The target was a bacterial HTH OST-type domain-containing protein, possibly a single domain of it, and the binder was an antibody Fv.

Target sequence: MRTLRTAVEQTADDDGWAHLGKVGQYISNNSSFSPVNYGYKKLSDLIRASELFDIDTREKNVVFIRSPEK

Starting design: VH: EVQLVESGGGLVQPGGSLRLSCAASGFTLNMYLMNWVRQAPGKGLEWVGQIYPFKNTYTTHYAESVKGRFTISRDDSKNSLYLQMNSLKTEDTAVYYCAREDVYGYDGTDYWGQGTTVTVSS VL: DIVMTQTPLSLSVTPGQPASISCKSSQSVLNKVGINYLNWVLQKPGQSPQRLIYEASKRASGVPDRFSGSGSGTDFTLKISRVEAEDVGVYYCMQELEYLTFGQGTKLEIK

Predicted structure:
Amino acid sequence: MRTLRTAVEQTADDDGWAHLGKVGQYISNNSSFSPVNYGYKKLSDLIRASELFDIDTREKNVVFIRSPEK
Amino acid sequence: EVQLVESGGGLVQPGGSLRLSCAASGFTLNMYLMNWVRQAPGKGLEWVGQIYPFKNTYTTHYAESVKGRFTISRDDSKNSLYLQMNSLKTEDTAVYYCAREDVYGYDGTDYWGQGTTVTVSS
Amino acid sequence: DIVMTQTPLSLSVTPGQPASISCKSSQSVLNKVGINYLNWVLQKPGQSPQRLIYEASKRASGVPDRFSGSGSGTDFTLKISRVEAEDVGVYYCMQELEYLTFGQGTKLEIK
Repeated sequence: MRTLRTAVEQTADDDGWAHLGKVGQYISNNSSFSPVNYGYKKLSDLIRASELFDIDTREKNVVFIRSPEK
Repeated sequence: EVQLVESGGGLVQPGGSLRLSCAASGFTLNMYLMNWVRQAPGKGLEWVGQIYPFKNTYTTHYAESVKGRFTISRDDSKNSLYLQMNSLKTEDTAVYYCAREDVYGYDGTDYWGQGTTVTVSS
Repeated sequence: DIVMTQTPLSLSVTPGQPASISCKSSQSVLNKVGINYLNWVLQKPGQSPQRLIYEASKRASGVPDRFSGSGSGTDFTLKISRVEAEDVGVYYCMQELEYLTFGQGTKLEIK
């Protein structure tokens, strides 16, 4: 899960929202992390199950995620 | 734009071999779960096999009808997917598609190539 | 193996009328977070397949809202509220929970 947090931080825009595709690209390029190892076929499903991130589904089903603030 | 282009189809005798290629453009192939799907003449769609994305998890899975005869591989430097078909049978005659699954949940859109035709005949 | 069974296998519909296609799976296609890994795919004449519906009820980008999907677990339905001439083709349900398996297809024709 630390890998997900790092990927979100490294790909987030100025408002803290990260495009899910960019998060996935960062993970693929910078780690051996895989949602399959956690029993999930899709990264978005692992993220939903983790309950660690805010999720914003925008127009045309484009997904953005953010680390919540306290 | 996302494109998938299959090639390498042709006429081959039973027992022969053929290697299909799927060239990807507009995206990085190694980030996606890729499938081979075939369609025999006048028939429905049939899954052939898949290769998983992500580093260190490029596992493959196959339909029972092709297991042991077909091998899926990818070459990330060429952004290409391959289907090696050995010990071909007449029932392998079909149009073969490569298809991209949306493992990141972008917009729900699938992408399929135009297909390449394999004919296995005496 | 998860077997997908479609009914009917053929439909002939007057333009402007509704159509409905049923799909049943031999096992539940719900994943561990409660998402149905059930898709509807259309193959128009002479074309490659294209996804219409994913996660049982979500329309893929660019799909008209006259297409709707419903159902959960093992029973799923695709509805077209008003069939248009461009809707002709073969409709497949496809599960993606365990590898991929397709239904037999439903050929939709205009009367």

Heavy- and light-chain residues carry the prefixes H: and L:, target residues carry none, and numbering is sequential along each chain. The site comprised helical surfaces around L20–S28 and L43–A49, the intervening stretch bearing S34, P35, K41 and K42, and strand residues N61 and V63. All structures and binding effects described here, however plausible, were computed rather than measured. Each design was made from, and compared with, the best so far, called the baseline.

## Design 1: H:K55->P + H:D107->L

In the starting design, H:K55 hydrogen-bonded to the S28 backbone, while H:D107 grazed K60 and N61. Replacing both was predicted to be helpful, and this became the baseline. The proline rested against S32, the leucine brushed K42, and H:Y104 gained contact with I27 and S28. Proline may have steadied its loop, though neither edit was tested alone.

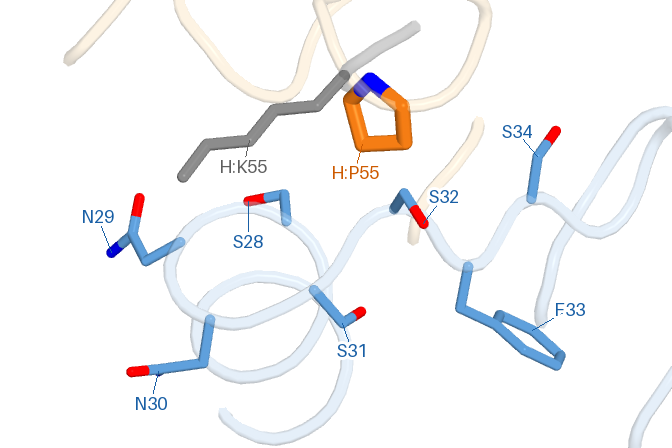
H:K55->P beside target residues S28–S34, with the old side chain gray, the new one orange and the target blue. Only one of the repeated predictions is pictured each time, with dashes for its possible hydrogen bonds; the text goes by what most predictions agree on, which may be fewer bonds.

## Design 2: L:Y37->E

L:Y37 lay against K41, K42 and D45, hydrogen-bonding to the last. Glutamate left computed binding about level and was not kept. It formed a salt bridge with K42, but L:E96 lost its own, and the new charge sat near the acidic D45, so gains and costs may have cancelled.

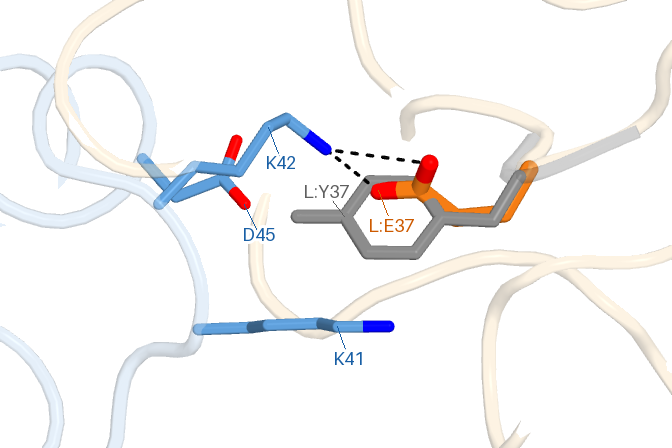
L:Y37->E with target K41, K42 and D45.

## Design 3: H:L107->F + L:K32->L + L:V33->F

H:L107 only brushed K42, L:K32 contacted Y40 and hydrogen-bonded to the G39 backbone, and L:V33 sat against D45, R48 and A49. Together, the edits were predicted to be very harmful and were discarded. No reliable model of the complex emerged. Crowding or a lost hydrogen bond could have been responsible.

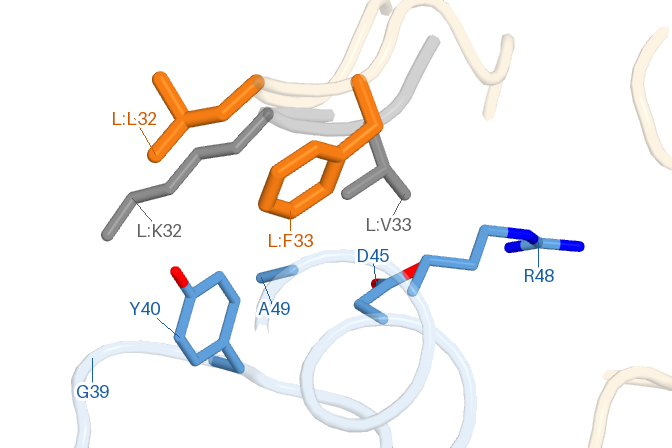
L:V33->F + L:K32->L with target G39, Y40, D45, R48 and A49.

## Design 4: H:Y104->I + H:Y106->P

H:Y104 contacted G24, I27, S28 and P35 and hydrogen-bonded to the F33 backbone, while H:Y106 covered L20, V62 and V63. Replacing both was predicted to be harmless but no improvement, so the baseline stood. Isoleucine met L20 and L43 and made backbone hydrogen bonds with L43 and S44; proline touched V63 and bonded through its backbone to K42. These gains apparently balanced the losses, including the bonds from H:G105 to S44.

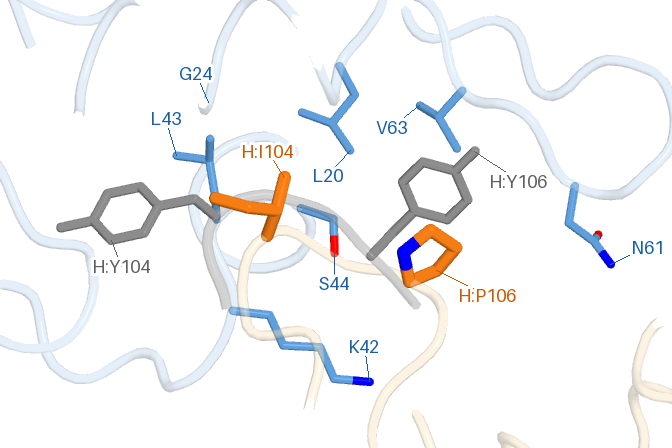
H:Y104->I + H:Y106->P with target L20, K42, L43, S44 and V63.

## Design 5: H:Y106->P

Here only the tyrosine over L20, V62 and V63 was replaced. Computed binding went down, and the edit was dropped. Proline still reached L20 and V63, but H:Y104 left S28 and H:G105 lost its bond to the S44 backbone. The comparison with design 4 suggested that H:I104 had compensated for the proline.

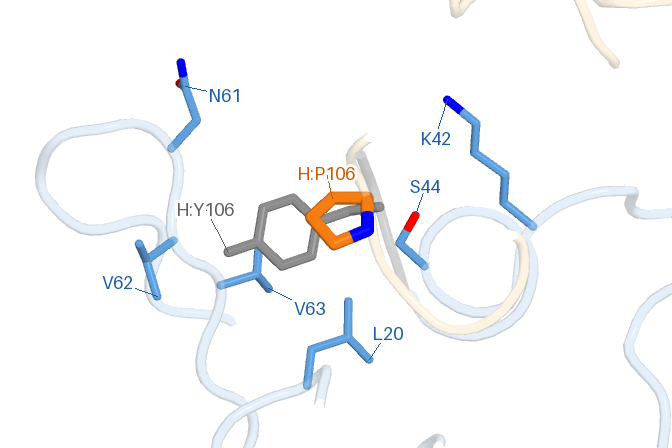
H:Y106->P with target L20, K42, S44, V62 and V63.

## Design 6: H:E101->R

H:E101 formed a salt bridge with K41. Reversing its charge was expected to hurt severely, so glutamate stayed. The binder could no longer be placed with confidence, probably because arginine turned attraction to the lysine into repulsion.

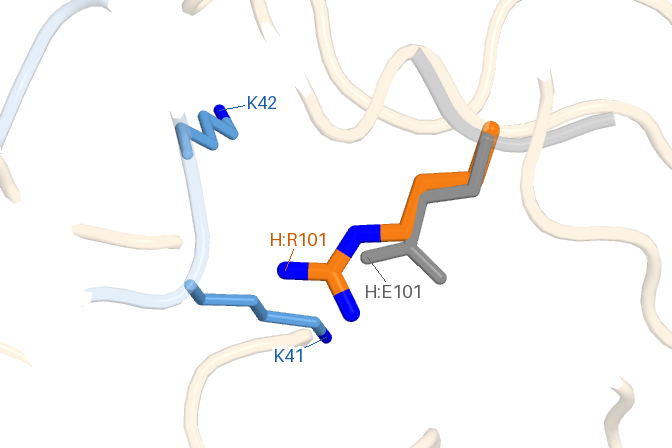
H:E101->R laid onto the baseline pose, with target K41 and K42.

## Design 7: H:G108->R

H:G108 made only glancing contact with K42. The predicted effect of arginine was strongly negative, and the baseline was retained. Arginine found no stable partner, while H:Y104 lost I27 and S28 and H:G105 lost its bond to the S44 backbone. A bulky side chain plausibly distorted this loop, CDR-H3.

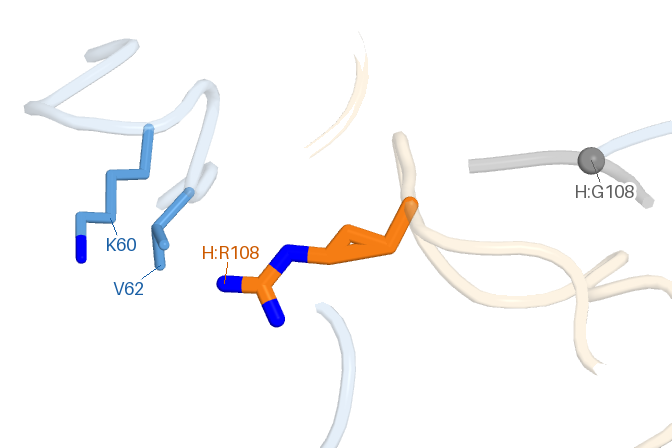
H:G108->R with target K60 and V62, the old binder laid onto the new pose.

## Design 8: H:N56->W + H:G105->N + L:L97->Q

H:N56 hydrogen-bonded to S34, the H:G105 backbone bonded to S44, and L:L97 grazed K41. The combination was computed to be highly unfavorable and was set aside. Tryptophan lay on P35 and V36, asparagine bonded to S44 and V63, and glutamine remained marginal. H:P55 lost S32 and H:Y104 lost I27, suggesting that two loops were disturbed, but no single edit could be blamed.

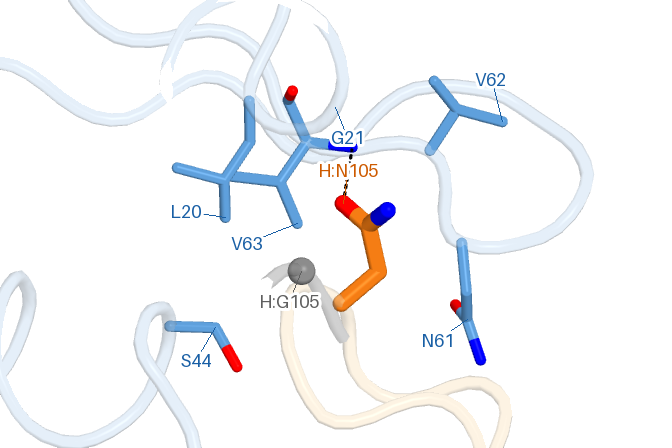
H:G105->N with target L20, G21, S44 and N61–V63.

## Design 9: H:Y106->L

Leucine replaced the ring that covered L20, V62 and V63. This was predicted to be harmful and was not adopted. Leucine contacted only N61, and H:G105 again lost its bond to the S44 backbone. Hydrophobic character alone seemed insufficient here.

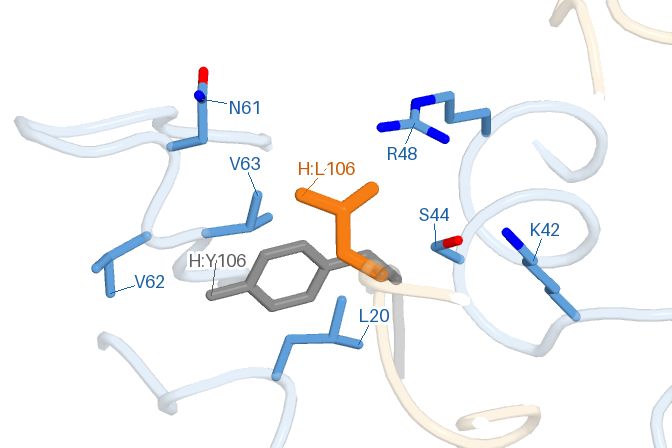
H:Y106->L with target L20, S44 and N61–V63.

## Design 10: H:M31->L + H:Y104->I + H:Y106->P

The edits of design 4, removing tyrosines near G24 and V63, were joined by one at H:M31, which touched Q25. Computed binding went up, and all three entered the baseline. Leucine reached both G24 and Q25, while H:I104 and H:P106 largely repeated their earlier contacts. As the only difference from design 4, leucine accounted for the gain in this setting, perhaps by fitting the helix with a less flexible side chain.

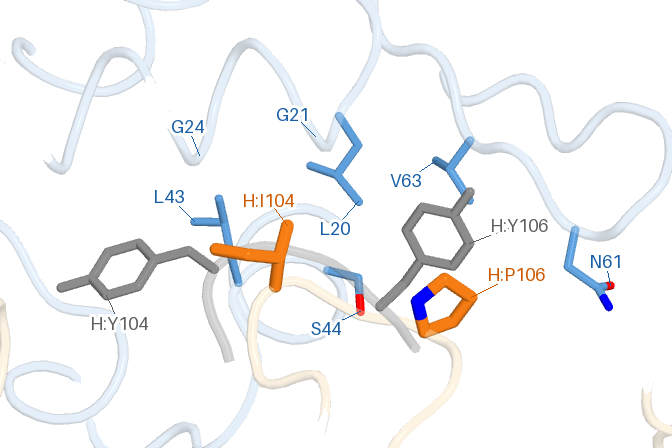
H:Y104->I + H:Y106->P with target L20, G24, L43, S44 and V63.

## Design 11: H:N30->S

H:N30 now only skimmed Q25 and S28. The predicted effect of serine was neutral, leaving the baseline unchanged. Serine made no lasting contact and H:L31 lost G24, suggesting that neither interaction mattered much.

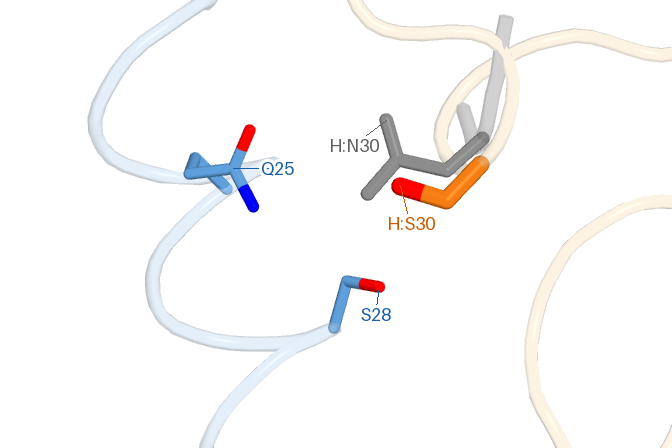
H:N30->S with target Q25 and S28.

## Design 12: H:G108->A

The glycine that grazed K42 received a methyl group. This was computed to be unfavorable, and glycine was kept. Alanine still grazed K42 and H:L107 gained a backbone bond to it, but packing was lost between L:Y37 and D45 and between H:L31 and G24. Together with design 7, this implied a need for glycine's small size or backbone freedom.

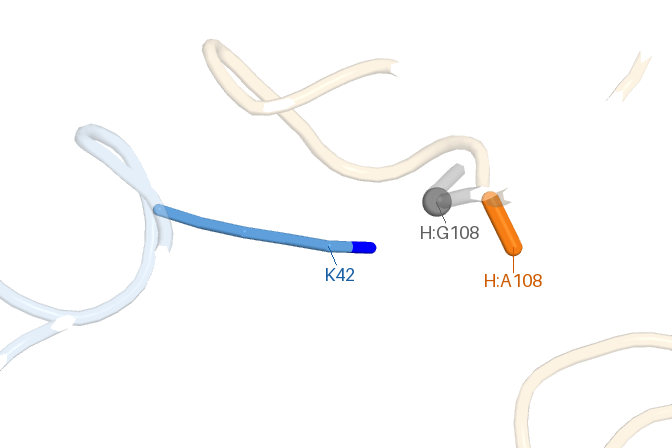
H:G108->A with target K42.

## Design 13: H:Y58->I

H:Y58 had no persistent contact with the target. Isoleucine was expected to help and was carried forward. It had no such contact either, but H:Y52 gained a hydrogen bond to the K41 backbone and H:F54 settled onto S34 and P35. Some contacts disappeared, including the bond from H:N56 to S34. The benefit was probably indirect, through a repositioned CDR-H2 loop.

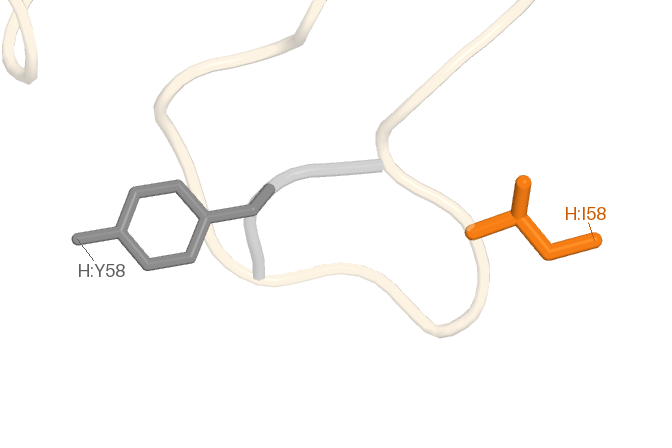
H:Y58->I, the old binder laid onto the new pose, with no target residue near enough to draw.

## Design 14: L:Y37->E

In this baseline, L:Y37 contacted K42 and hydrogen-bonded to D45. The predicted effect of glutamate was now positive, and it joined the baseline. Though still near D45, it paired with K41 instead of K42, and H:L33 and H:Y52 also closed against K41. The intervening edits may have made this arrangement accessible, which would explain the difference from design 2.

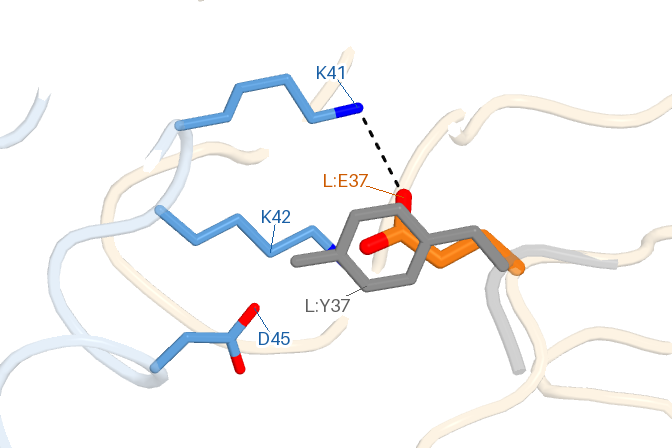
L:Y37->E beside target K41, K42 and D45.

## Design 15: H:P55->K + H:I104->F

H:P55 touched S32 and bonded through its backbone to S34; H:I104 touched L20 and G24 and shared a backbone bond with S44. Computed binding went down sharply, and neither edit was kept. The binder shifted, with the lysine backbone bonding to N37, phenylalanine occupying the former tyrosine's patch, and H:Y52 losing K41. Either edit could have driven the displacement.

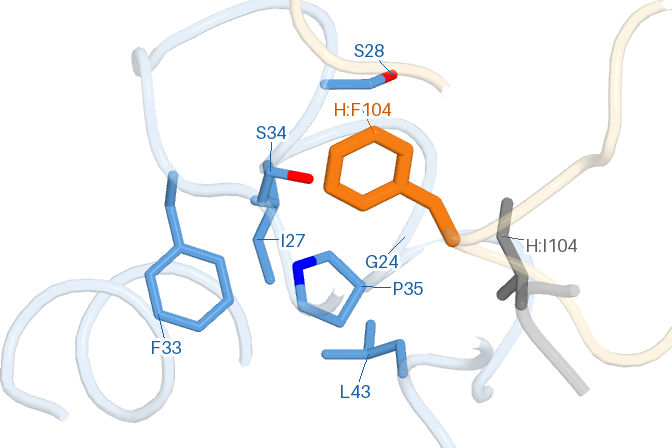
H:I104->F with target G24, I27, S28 and P35.

## Design 16: H:F54->Y + L:K58->R

H:F54 rested on S34 and P35, while L:K58 scarcely reached N61. The pair was predicted to be harmful, so the baseline held. Arginine lay against N61, which H:L107 lost, and tyrosine merely brushed S28. The added hydroxyl may have dislodged the ring, although arginine could also have contributed.

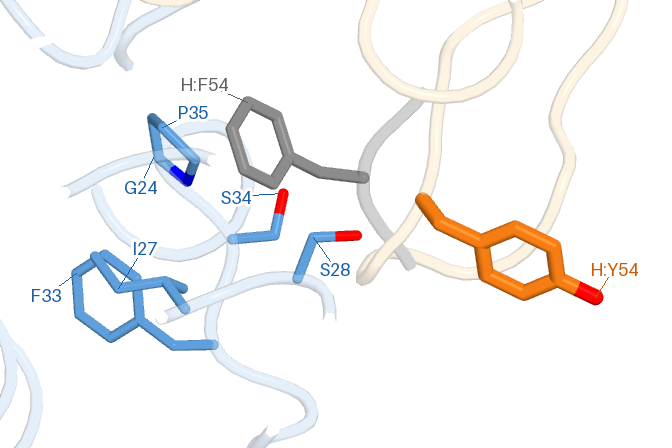
H:F54->Y with target S28, F33, S34 and P35.

## Design 17: H:P55->T + L:V33->Y + L:E37->Y

H:P55 engaged S32 and S34, L:V33 touched D45, and L:E37 paired with K41. These edits were expected to hurt greatly and were rejected. Threonine had no stable partner, L:Y33 reached R48 and A49, and L:Y37 regained its bond to D45. Losing the proline contacts, the salt bridge and the heavy-chain packing around K41 probably outweighed those gains.

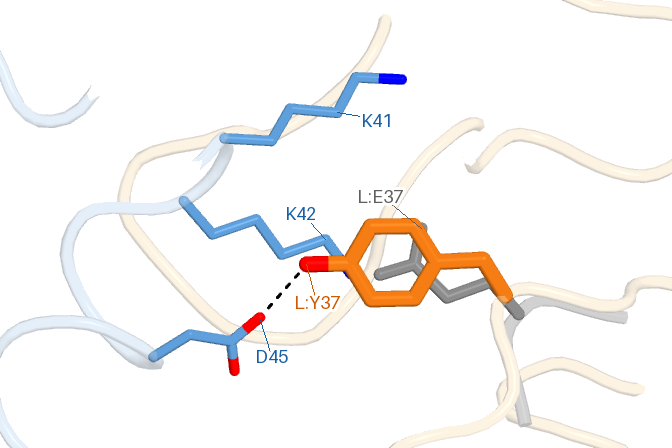
L:E37->Y with target K41, K42 and D45.

## The resulting interface

Design 14 was the best overall, with predicted binding far above that of the start. It carried H:M31->L + H:K55->P + H:Y58->I + H:Y104->I + H:Y106->P + H:D107->L + L:Y37->E.

Final design: VH: EVQLVESGGGLVQPGGSLRLSCAASGFTLNLYLMNWVRQAPGKGLEWVGQIYPFPNTITTHYAESVKGRFTISRDDSKNSLYLQMNSLKTEDTAVYYCAREDVIGPLGTDYWGQGTTVTVSS VL: DIVMTQTPLSLSVTPGQPASISCKSSQSVLNKVGINELNWVLQKPGQSPQRLIYEASKRASGVPDRFSGSGSGTDFTLKISRVEAEDVGVYYCMQELEYLTFGQGTKLEIK

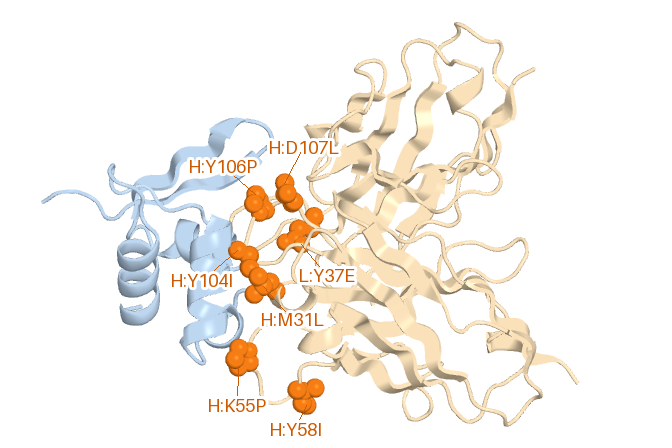
The final complex, with the target pale blue, the binder pale orange and side chains that differ from the start as orange spheres.

The predictions favored surrounding K41 with acidic side chains at H:E101 and, once the heavy chain had changed, L:E37, supported by packing from H:L33 and H:Y52. They also favored a CDR-H3 whose backbone bonded to L43 and S44, with compact nonpolar H:I104 and H:P106 together covering L20, G24 and V63. Around this core, the preferred design placed H:L31 on Q25, H:F54 and H:P55 along S32–P35, and L:N31 and the small L:V33 at D45, while H:I58 appeared to act indirectly.

The predictions argued against a positive charge at H:101, a side chain at H:108, and replacing H:Y106 on its own. Aromatic residues at L:33 and removal of H:P55 also looked unfavorable, although both were examined only alongside other edits.